Target, an HTH_XRE domain-containing protein from an uncultured Caudovirales phage (possibly just one domain of it): MRLSNAVGDTIRLLRTDRSLTLREVSERSKVSLGHLSEIEMGKKNASNEVLEAIAVGLDLSTTELIGEVHDYLKIYDYLKEN

Starting antibody Fv, VH and VL: VH: QVQLQQSGAELAKPGASVNLSCKASGYDFDNHAIHWVKQRPGQGLEWIGYILAFGDIISYNQQFKDKATLTADKSSSTAYMQLSRLTYEDSSVYYCARARGFTPSGSGYLDVWGTGTTVTVSS VL: DVLMTQIPLSLPVSLGDQASISCRSSQNLVDSNGNNRLEWYLQKPGQSPKLLIYKASNRASGVPDRFSGSGSGTDFTLKISRVEAEDLGVYYCFQSLELPATFGSGTKLEIK

In silico complex, binder last:
């Protein structure tokens, strides 16, 4: 799985688990709605600064967001090998 | 508000197959895993697997890999479990449950449960 | 597979007693963010299981504060400060950190 897709999937799943809309995260993070949408779809790579902002928008530390991306990739790799 | 409606009781003969359904309402179905759990009469809970319609992620307990098939229909917000080649040991109550606090790893805590579907395998 | 061992298997109590149920996992249940991925469920007679405690120590919505979860890593405890009749049933611990996810064998809380 490409890293950009894993990051995007992770952001979307974290956002929906919190019952937040793209607009709500966009407002909290100061990342434009269109840019956030493209990141969630894996169409754009988020810069480090944008990832940090998205983490704030999700009420997460950067460390917590990266931990979630790590766990997502781990499960994907497990399912591919098994 | 959040509800899982499970299909009605099934009576089947050994060797047959049954399809169990779990219709979700009140939340964003695609982005929360549905887990399936077996309980034999008077016994404990056995985890069968989960399906997350987002990303087409499916995980099976190895014990059930050749018994259960999990699918989901995003348009109807319904998860399905097919049980094949039924034996008397498949007679059980089968629950579906929604995962909350889901990490992207597909696992989470099961905060909403269906009422269960009883499957009885009898000659 | 992660083995979940519950002790005791049966716990007879009088109403108003404290109750304590142990759950041990064969592997560490701490995730990448430091959360213990251990849940407690109660199944009352004739009912579906219901979530009591998530991430080892957080009470689910509507769960009375006489229920508390504690522990970390591999050793976890559910405590009921004053058992009421509505608390009777079978308690299960559950881990979802490693696949396959696994339940404990259950602890039946019943009247002495």
């Amino acid at each position: 799985m490409r890293l950009s897709n894993a990051v995007g999937d992770t952001i979307r799943l974290l956002r929906t688990d919190r019952s937040l809309t793209l607009r709500e995260v966009s407002e909290r993070s100061k990342v434009s709605l269109g840019h956030l949408s493209e990141i969630e779809m894996g169409k754009k790579n988020a810069s480090n600064e944008v990832l940090e902002a998205i983490a704030v928008g999700l009420d997460l530390s950067t460390t917590e967001l990266i931990g979630e991306v790590h766990d997502y990739l781990k499960i994907y790799d497990y399912l591919k090998e098994n | 508000q959040v509800q899982l409606q499970q299909s009605g009781a099934e009576l089947a003969k050994p060797g047959a197959s049954v399809n169990l359904s779990c219709k979700a309402s009140g939340y964003d179905f695609d982005n929360h895993a549905i887990h399936w759990v077996k309980q034999r009469p008077g016994q404990g809970l056995e985890w069968i697997g989960y399906i997350l319609a987002f990303g087409d992620i499916i995980s099976y307990n190895q014990q059930f890999k050749d018994k259960a098939t999990l699918t989901a229909d995003k348009s109807s917000s319904t998860a399905y479990m097919q049980l094949s080649r039924l034996t008397y040991e498949d007679s059980s109550v089968y629950y579906c449950a929604r995962a909350r606090g889901f990490t992207p790893s597909g696992s989470g805590y099961l905060d909403v449960w269906g009422t269960g579907t009883t499957v009885t395998v009898s000659s | 597979d992660v083995l979940m061992t519950q002790i005791p298997l049966s716990l007879p109590v009088s109403l108003g007693d404290q109750a304590s149920i142990s759950c041990r996992s064969s592997q560490n249940l701490v995730d990448s963010n430091g959360n213990n991925r251990l849940e407690w469920y109660l199944q009352k007679p004739g009912q579906s299981p219901k979530l009591l405690i998530y991430k080892a120590s957080n009470r689910a919505s509507g769960v009375p504060d006489r229920f508390s979860g504690s522990g970390s890593g591999t050793d976890f405890t559910l405590k009921i400060s004053r058992v009421e009749a509505e608390d009777l049933g079978v308690y299960y611990c559950f881990q979802s950190l490693e696949l396959p996810a696994t339940f404990g064998s259950g602890t039946k809380l019943e009247i002495k």

The site is mostly helical and has two parts. Near the target's N-terminus, Asp9, Arg12, Leu13, Thr16 and Asp17 face the VH loops. Toward its C-terminus, acidic Glu64, Glu68 and Asp71 face VL CDR-L1, while Tyr72, Ile75 and Tyr78 offer nonpolar surface to CDR-H2, CDR-H3 and CDR-L3.

All structures and binding outcomes here are computed predictions, and none has been measured. Numbering runs sequentially along each chain, and residues labelled VH or VL belong to the antibody. Each variant is built on and compared with the parent, meaning the best design so far.

For VH Phe102Tyr together with VH Ser105Tyr, predicted binding is lower. In the parent, these CDR-H3 residues pack against the target's Leu13 and Ile75, respectively. One mutation adds a hydroxyl to a ring in a greasy contact, and the other replaces a small side chain with a large one. Either could be costly, but the variant has no reliable pose and the two effects can't be separated. Neither is kept.

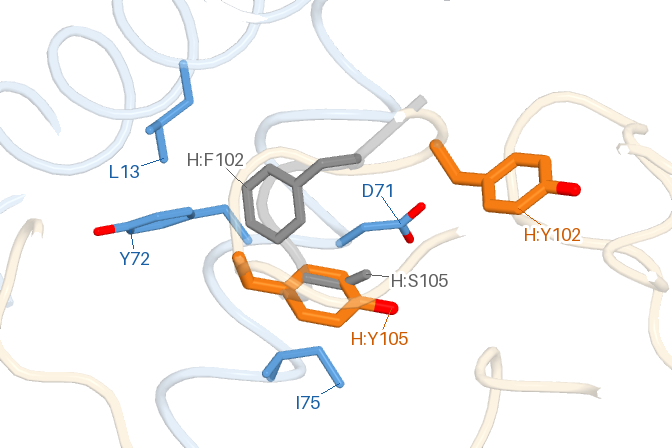
VH Phe102Tyr and Ser105Tyr near the target's Leu13, Asp71, Tyr72 and Ile75, with old side chains in gray, new ones in orange and target residues in blue. Only one of the repeated predictions is pictured each time, with dashes for its possible hydrogen bonds; only those that persist from model to model count as bonds in the text.

VH Arg100Ala diminishes predicted affinity relative to the parent. This CDR-H3 arginine forms a salt bridge with the target's Asp17 and also hydrogen-bonds to its backbone. An alanine side chain can do neither. The variant can't be placed with confidence, but losing that charged anchor is the likely cause, and the arginine stays.

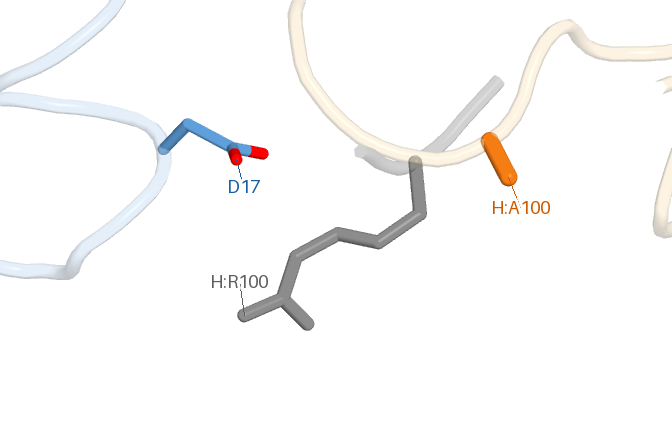
VH Arg100Ala beside the target's Asp17.

The next variant carries VH Asn31Trp, and its modelled grip on the target loosens. The asparagine, in CDR-H1, rests against the target's Leu13 and Thr16. Tryptophan offers more surface to bury, but it needs much more room and is a less versatile hydrogen-bonding partner. With no dependable pose, poor fit is only a guess. The mutation is dropped.

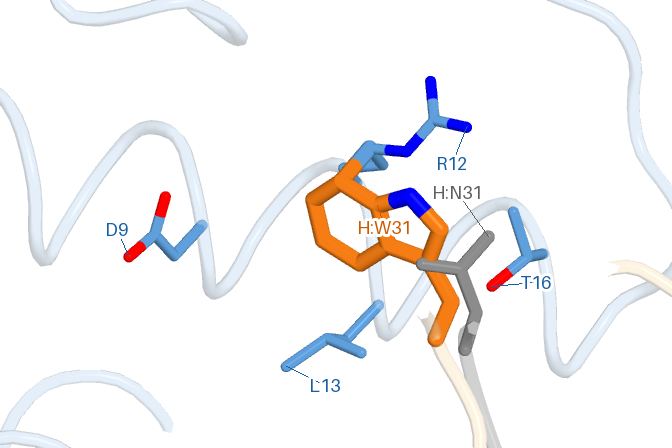
VH Asn31Trp with the target's Asp9, Arg12, Leu13 and Thr16.

VH Leu52Tyr impairs predicted binding. The parent has a simple leucine-to-leucine contact here, between CDR-H2 and the target's Leu13. Several other binder residues also lean on Leu13, so there may be little space for a longer, rigid ring with a polar tip. The model gives no clear placement to check that against, and leucine is retained.

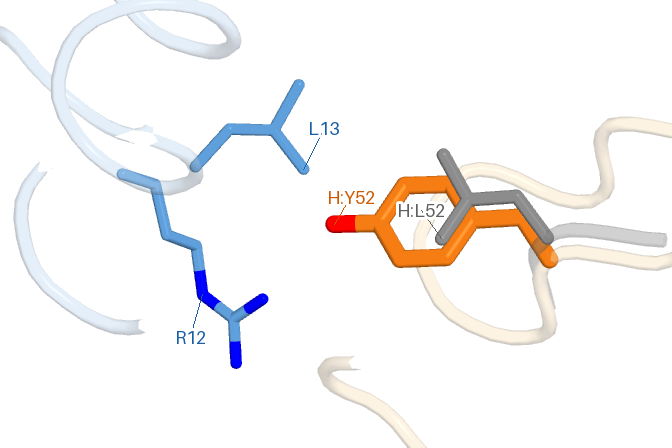
VH Leu52Tyr next to the target's Arg12 and Leu13.

The predicted effect of VH Ile57Leu on binding is strongly favorable. Isoleucine at this CDR-H2 position packs against the target's Tyr72, whereas leucine lies against Tyr76 and Leu79, farther along the helix. The two side chains are isomers, so shape is the likely explanation: moving the branch one carbon out from the backbone seems to suit that hydrophobic patch better. This variant becomes the parent.

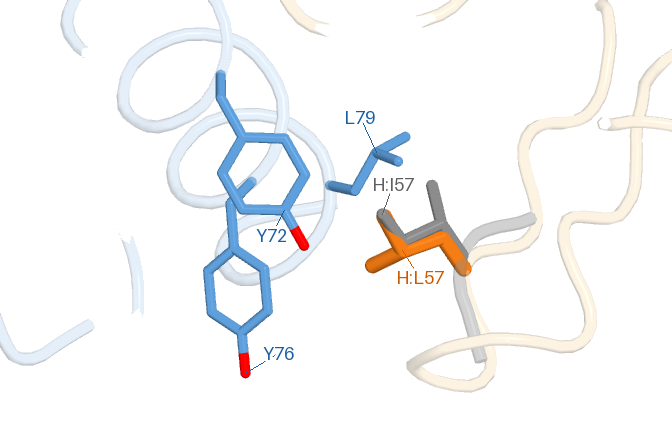
VH Ile57Leu among the target's Tyr72, Tyr76 and Leu79.

With VH Leu57Tyr and VL Asn33Gly, the modelled complex seems much more loosely bound. The first mutation replaces the leucine on Tyr76 and Leu79 with a bulkier aromatic. The second removes a CDR-L1 side chain from a position that touches the target's Glu64 and hydrogen-bonds to its backbone and to Glu68. No trustworthy pose emerges, and either mutation or both could be responsible. The parent stands.

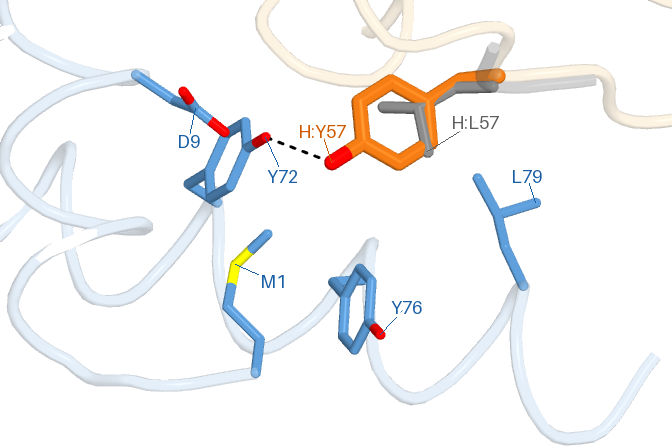
VH Leu57Tyr with the target's Met1, Asp9, Tyr72, Tyr76 and Leu79.

For VL Leu99Ile, predicted binding is much lower. The CDR-L3 leucine packs against both Ile75 and Tyr78 of the target, while isoleucine keeps only Tyr78. VH Phe102 picks up contacts with Leu14 and Glu68, but these evidently don't compensate. As at VH 57, branching seems to matter, with leucine here better shaped to reach Ile75. It stays.

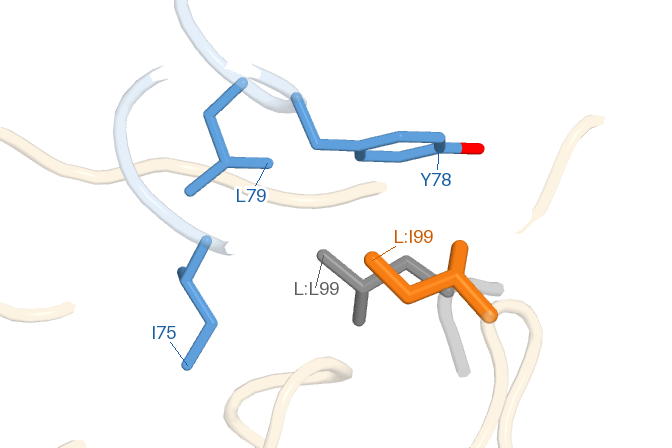
VL Leu99Ile against the target's Ile75, Tyr78 and Leu79.

VH Tyr50Asp leaves predicted affinity far below the parent's. This CDR-H2 tyrosine only grazes the target's Ile75 and Leu79, so it might look dispensable. Aspartate, however, would put a negative charge beside hydrophobic side chains, and the lost ring may also have supported neighboring loops. Both are inferences, since the variant has no convincing pose. The mutation is discarded.

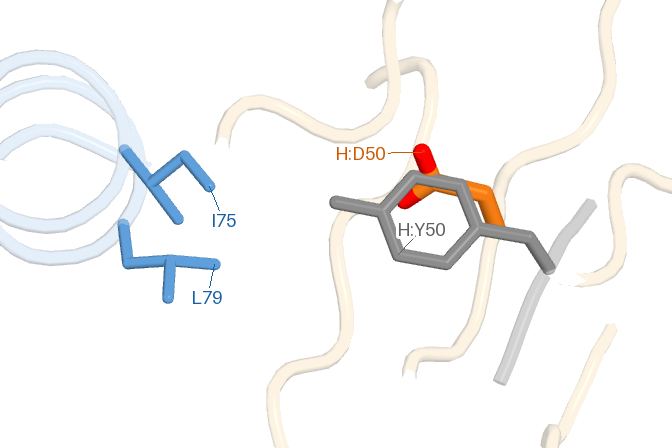
VH Tyr50Asp near the target's Ile75 and Leu79.

Changing the binder by VH Ile58Phe loosens its predicted grip. Both side chains at this CDR-H2 position make only glancing contact with the target's Leu79, so the larger ring gains no real packing. The contacts don't explain the decline, and isoleucine is kept.

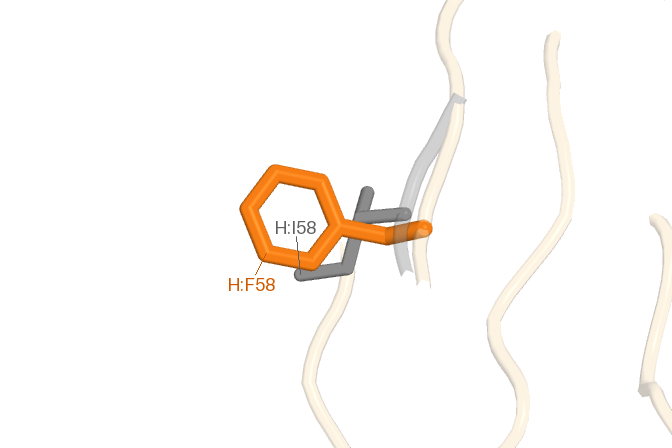
VH Ile58Phe, with no target residue close enough to be drawn.

VH His32Tyr sharply impairs predicted binding. The CDR-H1 histidine packs against the target's Asp17. Tyrosine preserves that contact and adds a hydrogen bond to the backbone of Thr16, but neighboring VH Asn31 loses its packing on Leu13. The larger ring may be nudging the loop out of position. A new hydrogen bond doesn't guarantee a better interface, and this one is not carried forward.

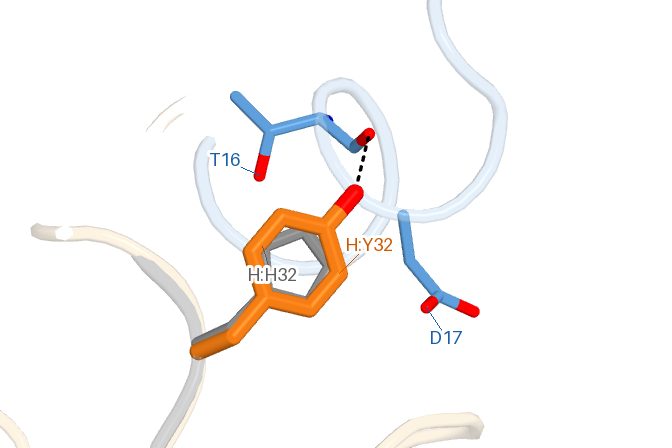
VH His32Tyr beside the target's Thr16 and Asp17.

The computed effect of VH Phe54Gly on binding is strongly unfavorable. This CDR-H2 ring lies across the target's Asp9, Arg12 and Leu13, covering a good stretch of helix. Glycine removes that surface and makes the backbone more flexible. The resulting pose is too uncertain to read, but lost packing is the natural explanation. Phenylalanine remains.

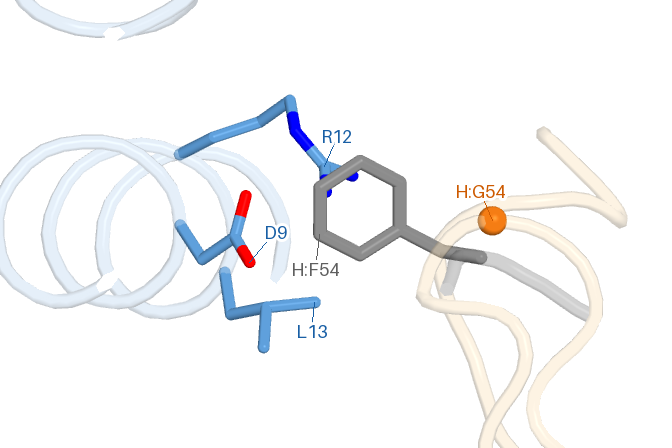
VH Phe54Gly over the target's Asp9, Arg12 and Leu13.

With VH Thr103Ala and VL Asp31Glu, the predicted complex seems far less tightly bound. Neither original residue contacts the target consistently in this parent. The alanine just brushes Leu13, while the longer glutamate brings its negative charge close to the target's Glu68 and Asp71.

Elsewhere, VH Pro104 trades contact with Asp71 for Leu13, VH Leu57 loses Leu79, and VL Asn33 loses its hydrogen bond to the Glu64 backbone. Charge repulsion could plausibly drive that rearrangement, though a contribution from the alanine can't be excluded. Both mutations are dropped.

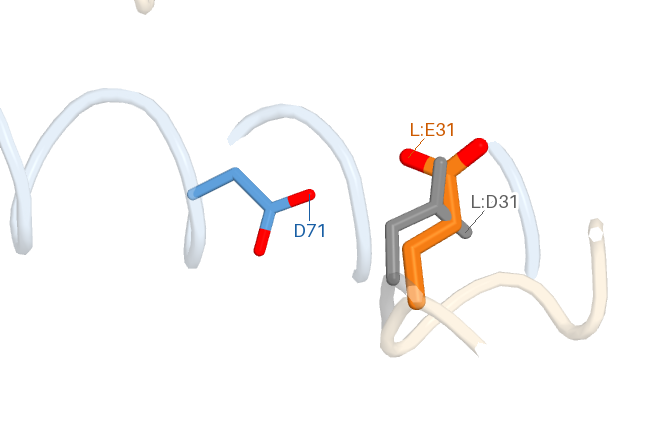
VL Asp31Glu near the target's Asp71.

For VH Ser105His, predicted binding is lower. The serine has no persistent target contact in the current parent. Histidine packs against Ile75, and VH Phe102 gains Leu14 and Glu68, so the contacts alone don't account for the result. Burying a polar ring against isoleucine may carry a cost. The earlier tyrosine here also fared worse, though it came with a second mutation. Serine stays.

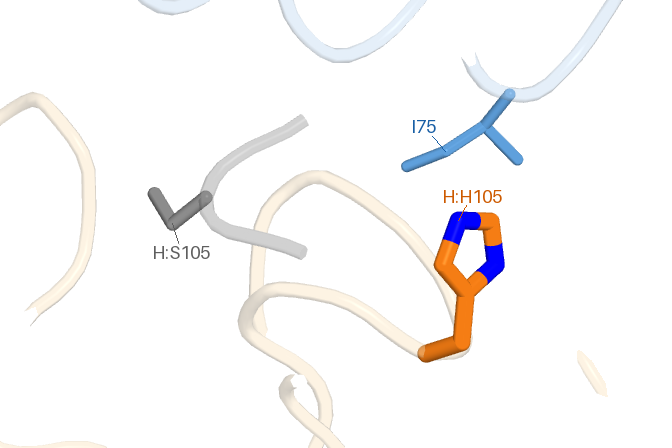
VH Ser105His by the target's Ile75, with the old binder laid onto the new pose.

VH Pro104Gly combined with VL Asn58Lys improves predicted affinity over the parent. The CDR-H3 proline packs against the target's Asp71 and Tyr72, whereas glycine only skims Glu68, Asp71, Tyr72 and Ile75. In CDR-L2, neither asparagine nor lysine makes a consistent target contact.

Direct contacts therefore don't explain the gain. Glycine might let the loop settle more comfortably, or lysine might help through long-range attraction to the acidic surface. Neither is tested alone, so the credit goes to the pair, and both enter the new parent.

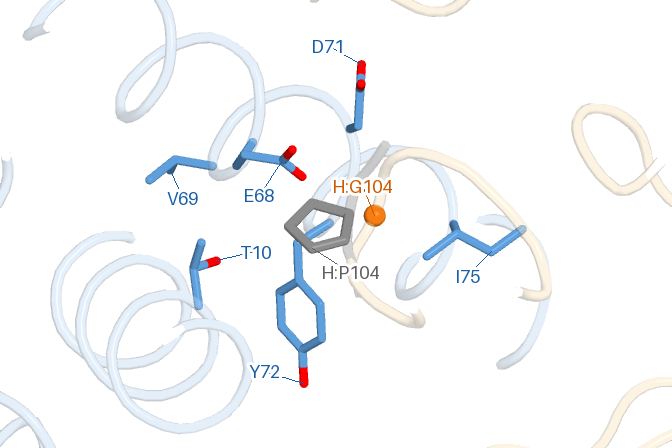
VH Pro104Gly with the target's Thr10, Glu68, Val69, Asp71, Tyr72 and Ile75.

Introducing VH Gly55Arg tightens the binder's predicted grip. The CDR-H2 glycine contributes a backbone hydrogen bond to the target's Lys80. Arginine keeps that bond, packs against Asp9 and Tyr76, and forms a salt bridge with Asp9. Its long side chain ties into both parts of the site and supplies a complementary charge, which probably explains the gain. The mutation is kept.

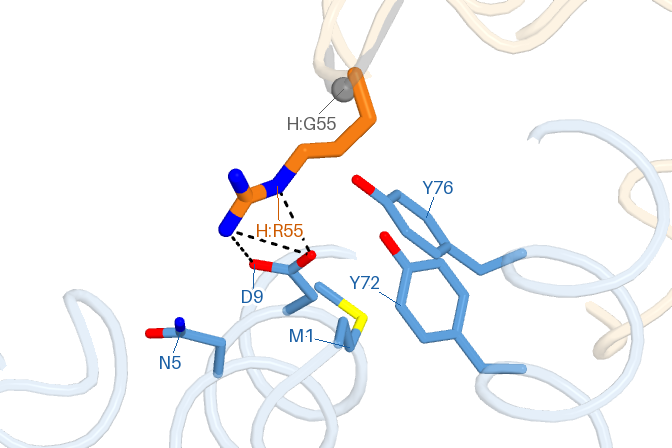
VH Gly55Arg among the target's Met1, Asn5, Asp9, Tyr72 and Tyr76.

That makes the best design overall the starting Fv with VH Gly55Arg, Ile57Leu and Pro104Gly plus VL Asn58Lys. Its interface is modelled with confidence, and it is predicted to bind far better than the start.

Final design: VH: QVQLQQSGAELAKPGASVNLSCKASGYDFDNHAIHWVKQRPGQGLEWIGYILAFRDLISYNQQFKDKATLTADKSSSTAYMQLSRLTYEDSSVYYCARARGFTGSGSGYLDVWGTGTTVTVSS VL: DVLMTQIPLSLPVSLGDQASISCRSSQNLVDSNGNNRLEWYLQKPGQSPKLLIYKASKRASGVPDRFSGSGSGTDFTLKISRVEAEDLGVYYCFQSLELPATFGSGTKLEIK

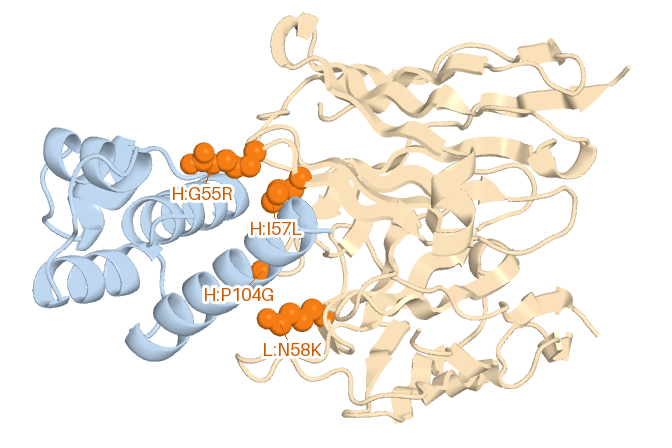
The whole final complex, with the target in pale blue, the binder in pale orange and the side chains that differ from the start as orange spheres.

For this target, the predictions favor closely fitted hydrophobic packing flanked by partners for its acidic residues. Around Leu13, that means leucine at VH 52 and phenylalanine at VH 54 and 102, the last also reaching Thr10, Leu14, Glu68 and Tyr72 in the final model. Along Ile75, Tyr76 and Leu79, it means tyrosine at VH 50 and leucine, rather than isoleucine, at VH 57 and VL 99.

The favored polar anchors are arginines at VH 55 and 100, paired with Asp9 and Asp17. VL Ser32 and Asn33 supply neutral hydrogen bonds to Asp71 and Glu68, and the CDR-H2 backbone bonds to Lys80. Glycine at VH 104 and lysine at VL 58 are supported only together.

The predictions argue against larger aromatic side chains at VH 31, 32, 52, 58 and 105, against stripping VH Phe54 or Arg100, and against an acid at VH 50. More tentatively, they disfavor extending negative charge toward Glu68 and Asp71. An added contact is best judged by what happens to the packing around it.